# Designing a nanobody against archaeal RNA polymerase subunit H

The surface in question, on subunit H of an archaeal DNA-directed RNA polymerase, takes in a histidine-rich strand, a neighboring helix and the loops around them. The binder is a 126-residue nanobody, with three variable loops called CDR1, CDR2 and CDR3.

Target sequence: MADYNVLEHDHVPEHHLVEKKDEGRILKQYSVGKDQLPKIRKSDPCIKILEEILGADIEEGRLVRIVRTHSVSGVSVAYRVIVRG

Starting nanobody: QVQLVESGGGPVEAGGSLRLSCAASGRTSDTKAYAWFRQAPGKEREFLSVLYWRSGITSIADSVKGRFTMSRDPAKITVYLQMNGLKPEDTAVYYCAAGNELPIGARTWEEYVDDWGQGTQVTVSS

Every structure here is computed, and every statement about binding is a prediction from the modeled interface, not a measurement. Residues are numbered sequentially along each chain, not by an antibody scheme. Each round makes one mutation in the baseline, the best nanobody so far.

## Round 1: P103I

The starting nanobody has no reliable modeled pose, so P103 in CDR3 has no known partner. What does isoleucine do in its place?

Predicted affinity increases sharply, and P103I enters the baseline. The complex now takes a defined pose, with I103 against target H16. Proline constrains the backbone, whereas isoleucine favors an extended shape, which probably helps CDR3 lie along the target's strand.

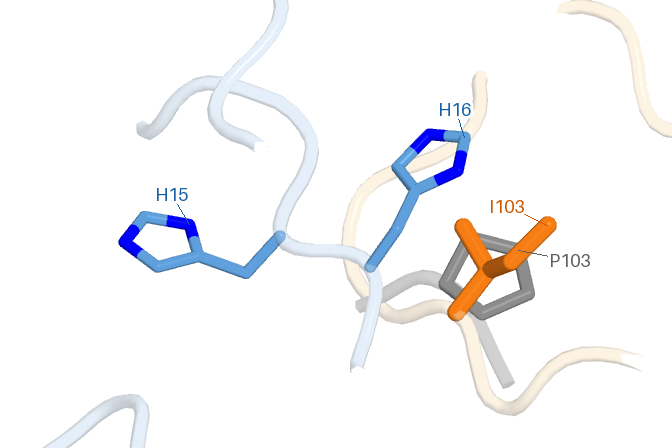
P103I beside target H15 and H16, with the old side chain gray, the new one orange and target residues blue. In every panel, a dashed line is a polar contact in that particular model; the text counts only contacts that most of the models share.

## Round 2: E101V

E101 in CDR3 hydrogen-bonds to target H16 and forms a salt bridge with R65. How does valine compare?

It brings a large decrease in predicted affinity and is dropped. V101 holds no lasting contact, and binder I57 leaves target M1. Valine has neither charge nor a hydrogen-bonding side chain, so the lost polar pairings are the likely cause.

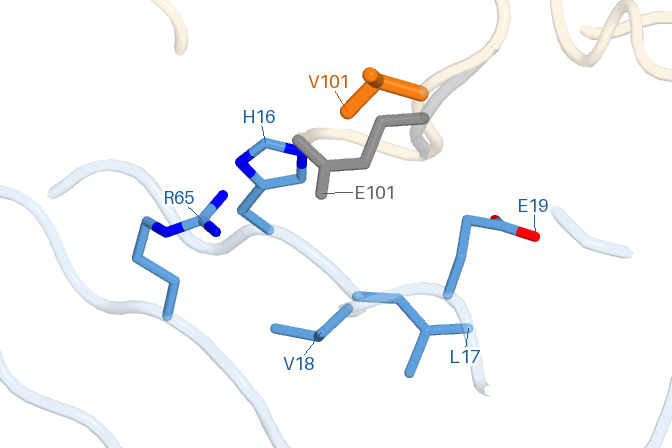
E101V with target H16 through E19 and R65.

## Round 3: S55T

S55 in CDR2 rests on target I53 and hydrogen-bonds to its backbone. What follows from threonine's extra methyl group?

Predicted affinity increases, so the baseline now carries P103I/S55T. T55 keeps both interactions and also reaches target L54, suggesting that the methyl adds nonpolar packing while the hydroxyl does its old job. The gain comes even though binder I57 loses target M1 and binder E101 moves near the like-charged target D22.

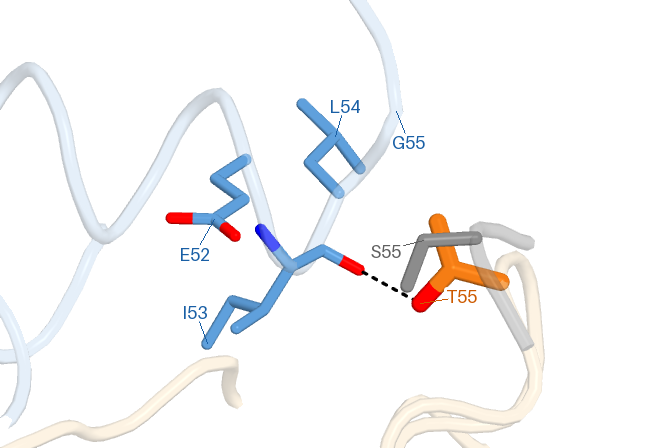
S55T with target E52, I53, L54 and G55.

## Round 4: I104R

I104 in CDR3 makes a backbone-to-backbone hydrogen bond with target H15 and nestles among H15, C46, I49 and L50. What happens with arginine here?

Predicted affinity decreases steeply, and I104 stays. R104 retains the backbone bond but packs only against I49. Binder E101 also loses its bond to H16, and A106 comes off E14. This largely hydrophobic site probably accommodates a long, charged side chain poorly.

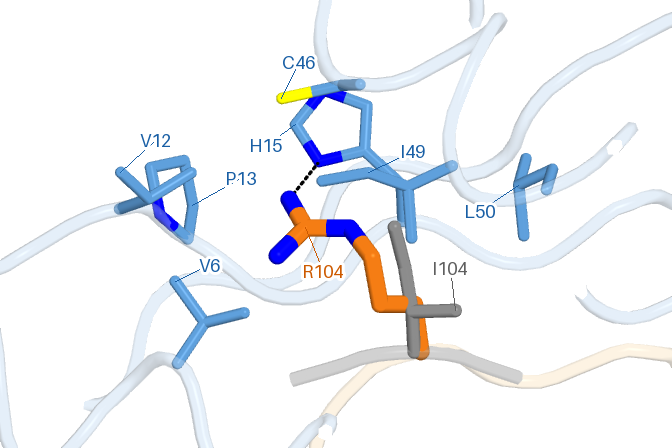
I104R with target residues including H15, C46, I49 and L50.

## Round 5: A33S

A33 in CDR1 has no persistent target contact. Does adding a hydroxyl matter?

Predicted affinity is essentially unchanged, and the baseline keeps alanine. S33 finds no partner either. Binder A106 loses its packing on target E14, apparently at little cost.

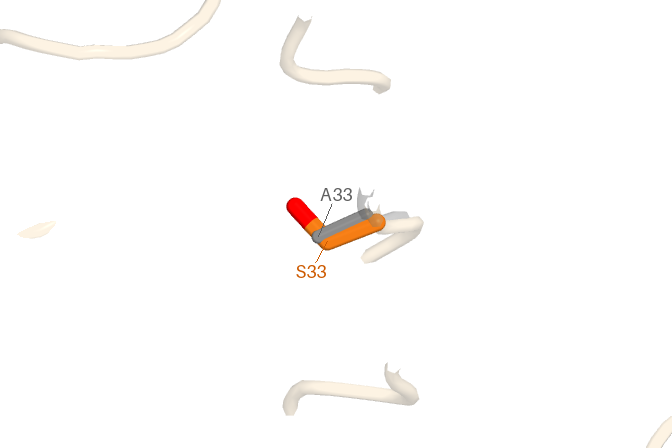
A33S, with no target residue near enough to draw.

## Round 6: R107I

R107 in CDR3 forms a salt bridge with target D10. What comes of exchanging it for isoleucine?

The result is a large decrease in predicted affinity, so arginine remains. The contacts around target E14 rearrange: I107 bonds to it through the backbone and binder T108 gains hydrogen bonds, while A106 loses its packing and Y112 its hydrogen bond. The new bonds seemingly cannot make up for these losses and the missing salt bridge.

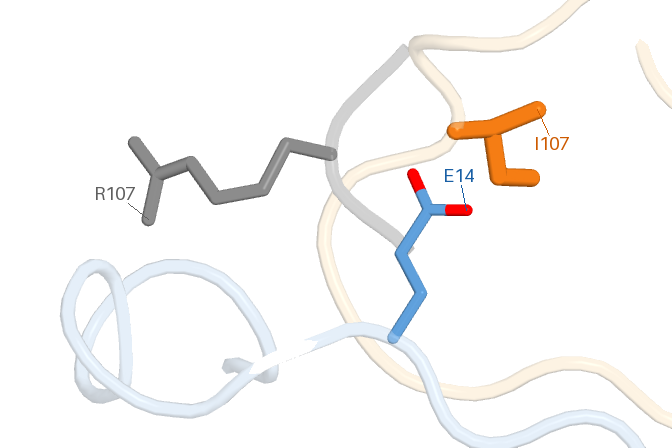
R107I near target E14, with the old binder laid onto the new pose.

## Round 7: T31V

T31 in CDR1 makes no steady contact. What if valine replaces its hydroxyl with a methyl?

Predicted affinity holds level, and the mutation is not kept. V31 also stays clear of the target. Binder I57 regains target M1, which suggests that this contact counts for little.

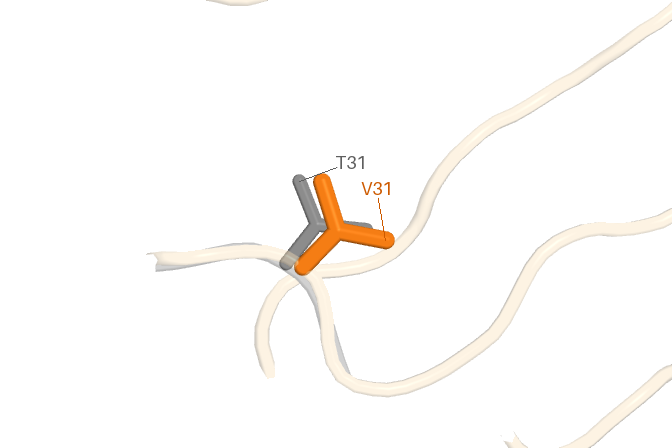
T31V, with no target residue in drawing range.

## Round 8: A106R

A106 in CDR3 sits against target E14. How does a long, positive side chain fare beside this glutamate?

Predicted affinity decreases greatly, and alanine is retained. R106 only grazes E14 and forms no salt bridge. In CDR2, R54 and T55 both lose target L54, so the added bulk may be shifting the whole nanobody.

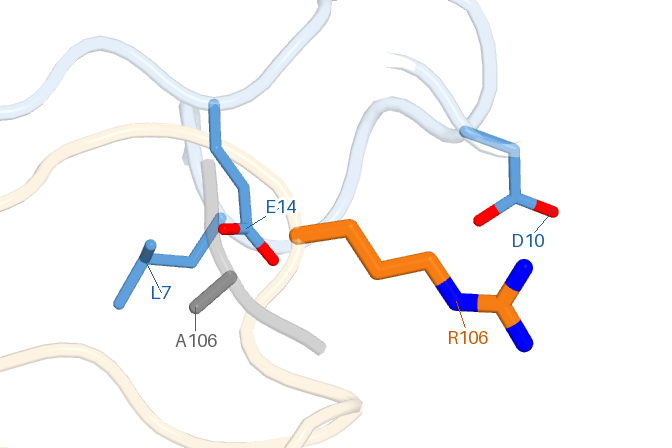
A106R with target L7, D10 and E14.

## Round 9: T108N

T108 in CDR3 has no regular partner on the target. Does asparagine change anything?

There is no real change in predicted affinity, and the baseline stands. N108 makes no steady contact either, so the swap probably leaves the interface undisturbed.

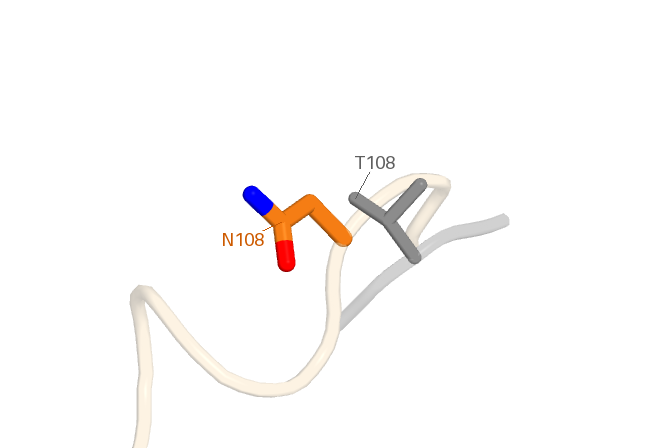
T108N, with no target residue close enough to show.

## Round 10: Y52T

Y52 in CDR2 lies against target I53. What is the effect of the much smaller threonine?

A large decrease in predicted affinity rules it out. The variant has no dependable pose, so its contacts cannot be read. The aromatic ring may be needed to cover I53 or to support the binder's own loops.

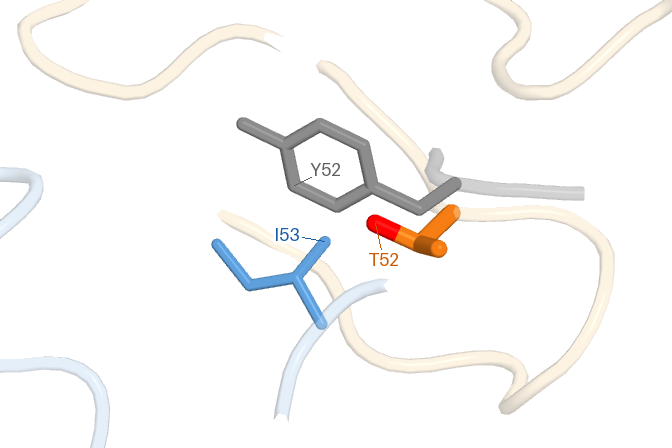
Y52T beside target I53.

## Round 11: A106Q

A106, which touches target E14, now becomes glutamine. How does a neutral, polar side chain do?

Predicted affinity decreases, though less than with arginine, and A106 stays. Q106 still packs against E14, and binder I104 gains target L7, but T55 again loses L54. Both replacements are larger than alanine, which points to limited room here.

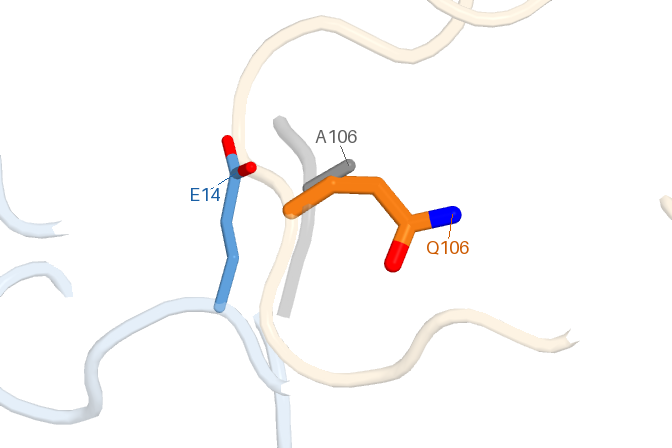
A106Q beside target E14.

## Round 12: I57H

I57 in CDR2 leans on target E52 and I53. What does a histidine ring do there?

Predicted affinity stays about the same, so the baseline keeps isoleucine. H57 touches the same residues, suggesting that this spot does not demand an aliphatic side chain.

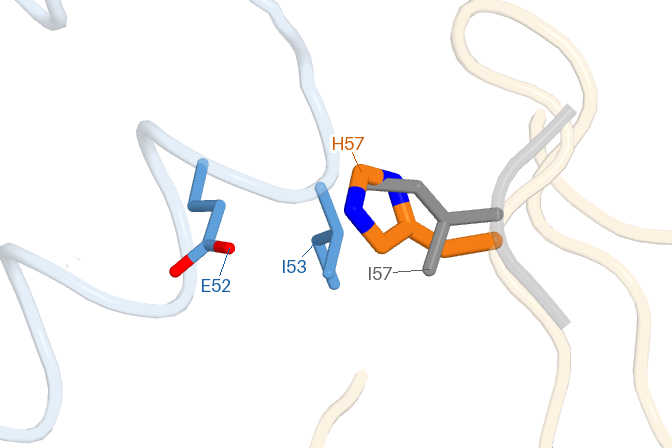
I57H with target E52 and I53.

## Round 13: R54K

Binder R54 in CDR2 packs against target L54. How does lysine compare?

The swap leaves predicted affinity much as it was and is not adopted. K54 makes the same contact, plausibly because both residues offer the leucine a long hydrocarbon stem.

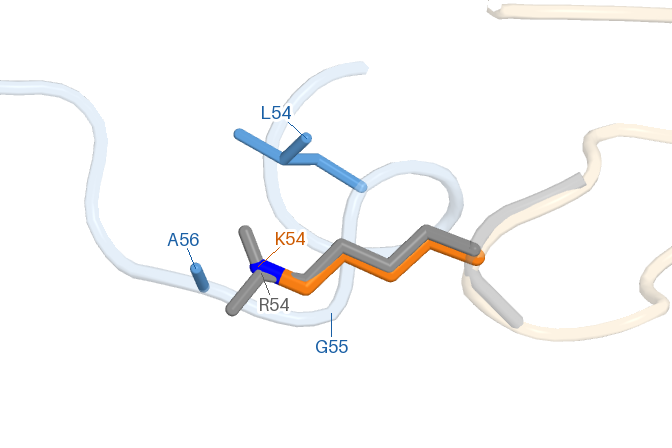
R54K with target L54, G55 and A56.

## Round 14: K32T

K32 in CDR1 forms a salt bridge with target E19. What happens with a short, neutral threonine?

Predicted affinity decreases markedly, and lysine is kept. T32 has no stable contact, and binder T55 slips off target L54. The salt bridge probably helps hold this side of the nanobody in place.

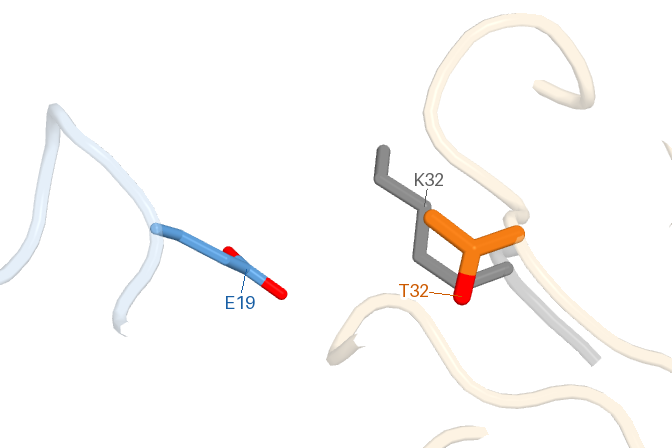
K32T near target E19.

## Round 15: Y52N

Y52, the CDR2 residue on target I53, now becomes asparagine. What does an amide do in place of the ring?

Here predicted affinity decreases by a wide margin, and tyrosine remains. As with threonine, no trustworthy pose emerges. Both substitutes are small and polar, consistent with a need for tyrosine's broad surface.

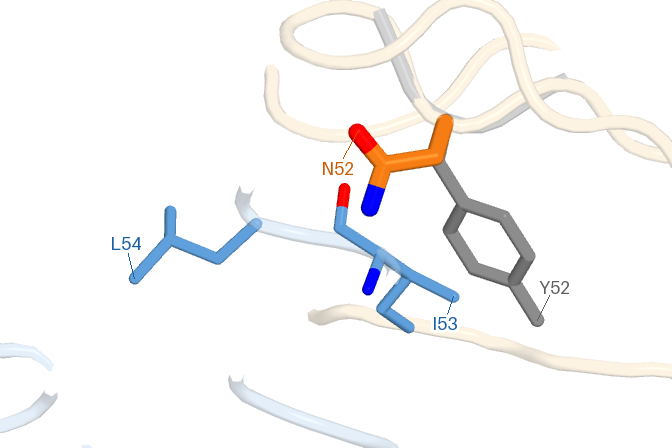
Y52N with target I53 and L54, the variant laid onto the earlier design's pose.

## Round 16: L102F

L102 in CDR3 pairs its backbone with that of target L17 and fits among L17, L50, I53 and L54. How does the larger phenylalanine fare?

Predicted affinity decreases substantially, so L102 stays. F102 keeps the backbone bond and most of the packing but loses L50. Binder T55 loses target L54, although R54 gains a hydrogen bond to its backbone. The rigid ring probably cannot settle into the hollow as leucine does.

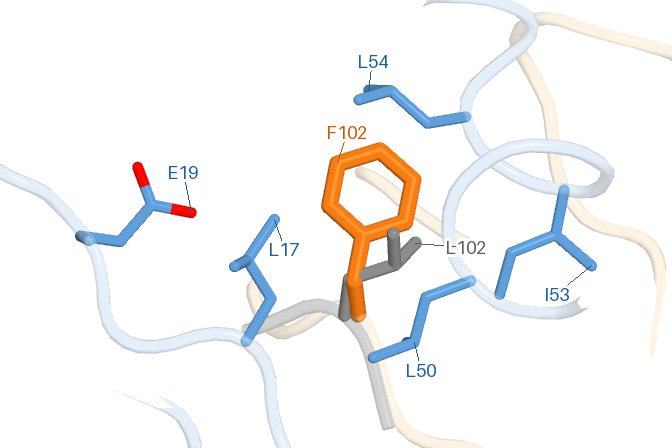
L102F with target L17, E19, L50, I53 and L54.

## Round 17: D30E

D30 in CDR1 has no consistent contact. Does lengthening it to glutamate matter?

Predicted affinity hardly moves, and the baseline is unaltered. E30 keeps the charge and likewise finds no steady partner, which probably explains the indifference.

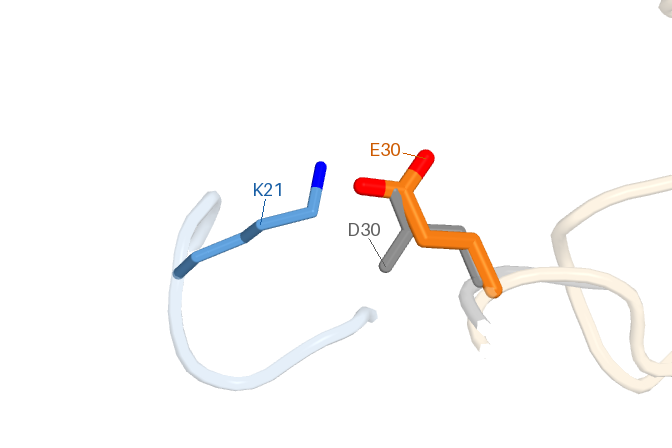
D30E near target K21.

## Round 18: K32E

K32 in CDR1 pairs with target E19. What does reversing its charge do?

It causes a large decrease in predicted affinity and is discarded. E32 merely brushes target L54, binder T55 loses that leucine, and I104 gains target L7. Repulsion from E19 may contribute, but neutral threonine also does badly, so the missing salt bridge is the likelier shared cause.

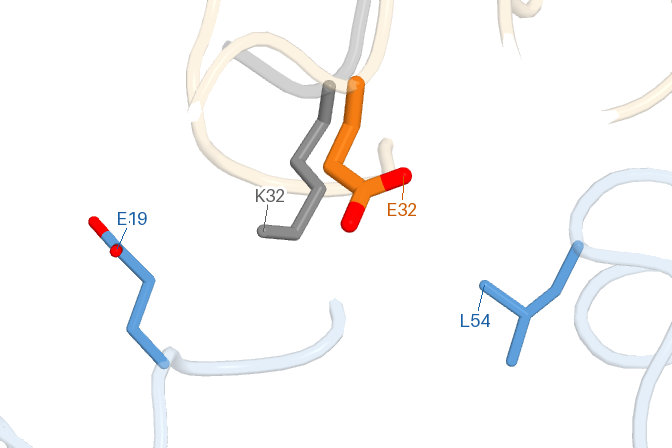
K32E with target E19 and L54.

## What this target wants

The best design is P103I/S55T, with a confidently modeled interface and a large increase in predicted affinity over the start.

Final nanobody: QVQLVESGGGPVEAGGSLRLSCAASGRTSDTKAYAWFRQAPGKEREFLSVLYWRTGITSIADSVKGRFTMSRDPAKITVYLQMNGLKPEDTAVYYCAAGNELIIGARTWEEYVDDWGQGTQVTVSS

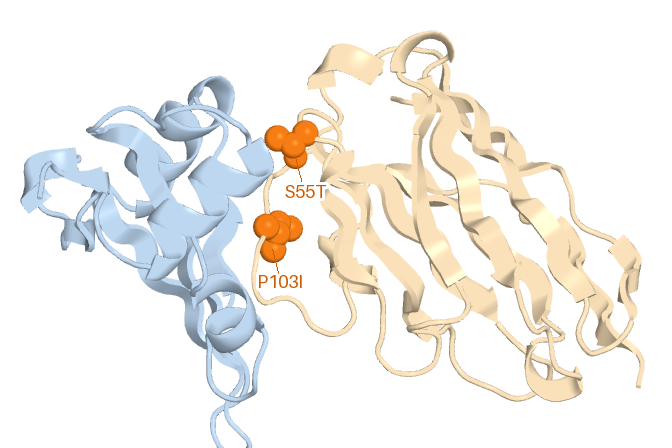
The final complex, with the target pale blue, the binder pale orange and the side chains that differ from the start as orange spheres.

The predictions favor a CDR3 that runs along the target's strand, with binder L102 and I104 bonded to the backbone of L17 and H15. Their branched, nonpolar side chains fill the space between strand and helix, and isoleucine between them at 103 covers H16. In CDR2, the models prefer tyrosine at 52 against target I53, and threonine at 55 for both hydrogen bonding and packing.

Around this core, they favor complementary charges: binder K32 with target E19, E101 with R65, and R107 with D10. Binder position 106 does best small. Binder Y112 also contacts target E14 and H16, but is untested. Positions 30, 31, 33, 54, 57 and 108 tolerate the substitutions tried, without gain.

The predictions argue against breaking those salt bridges, and against proline at 103, arginine at 104, phenylalanine at 102, small polar residues at 52 and long side chains at 106.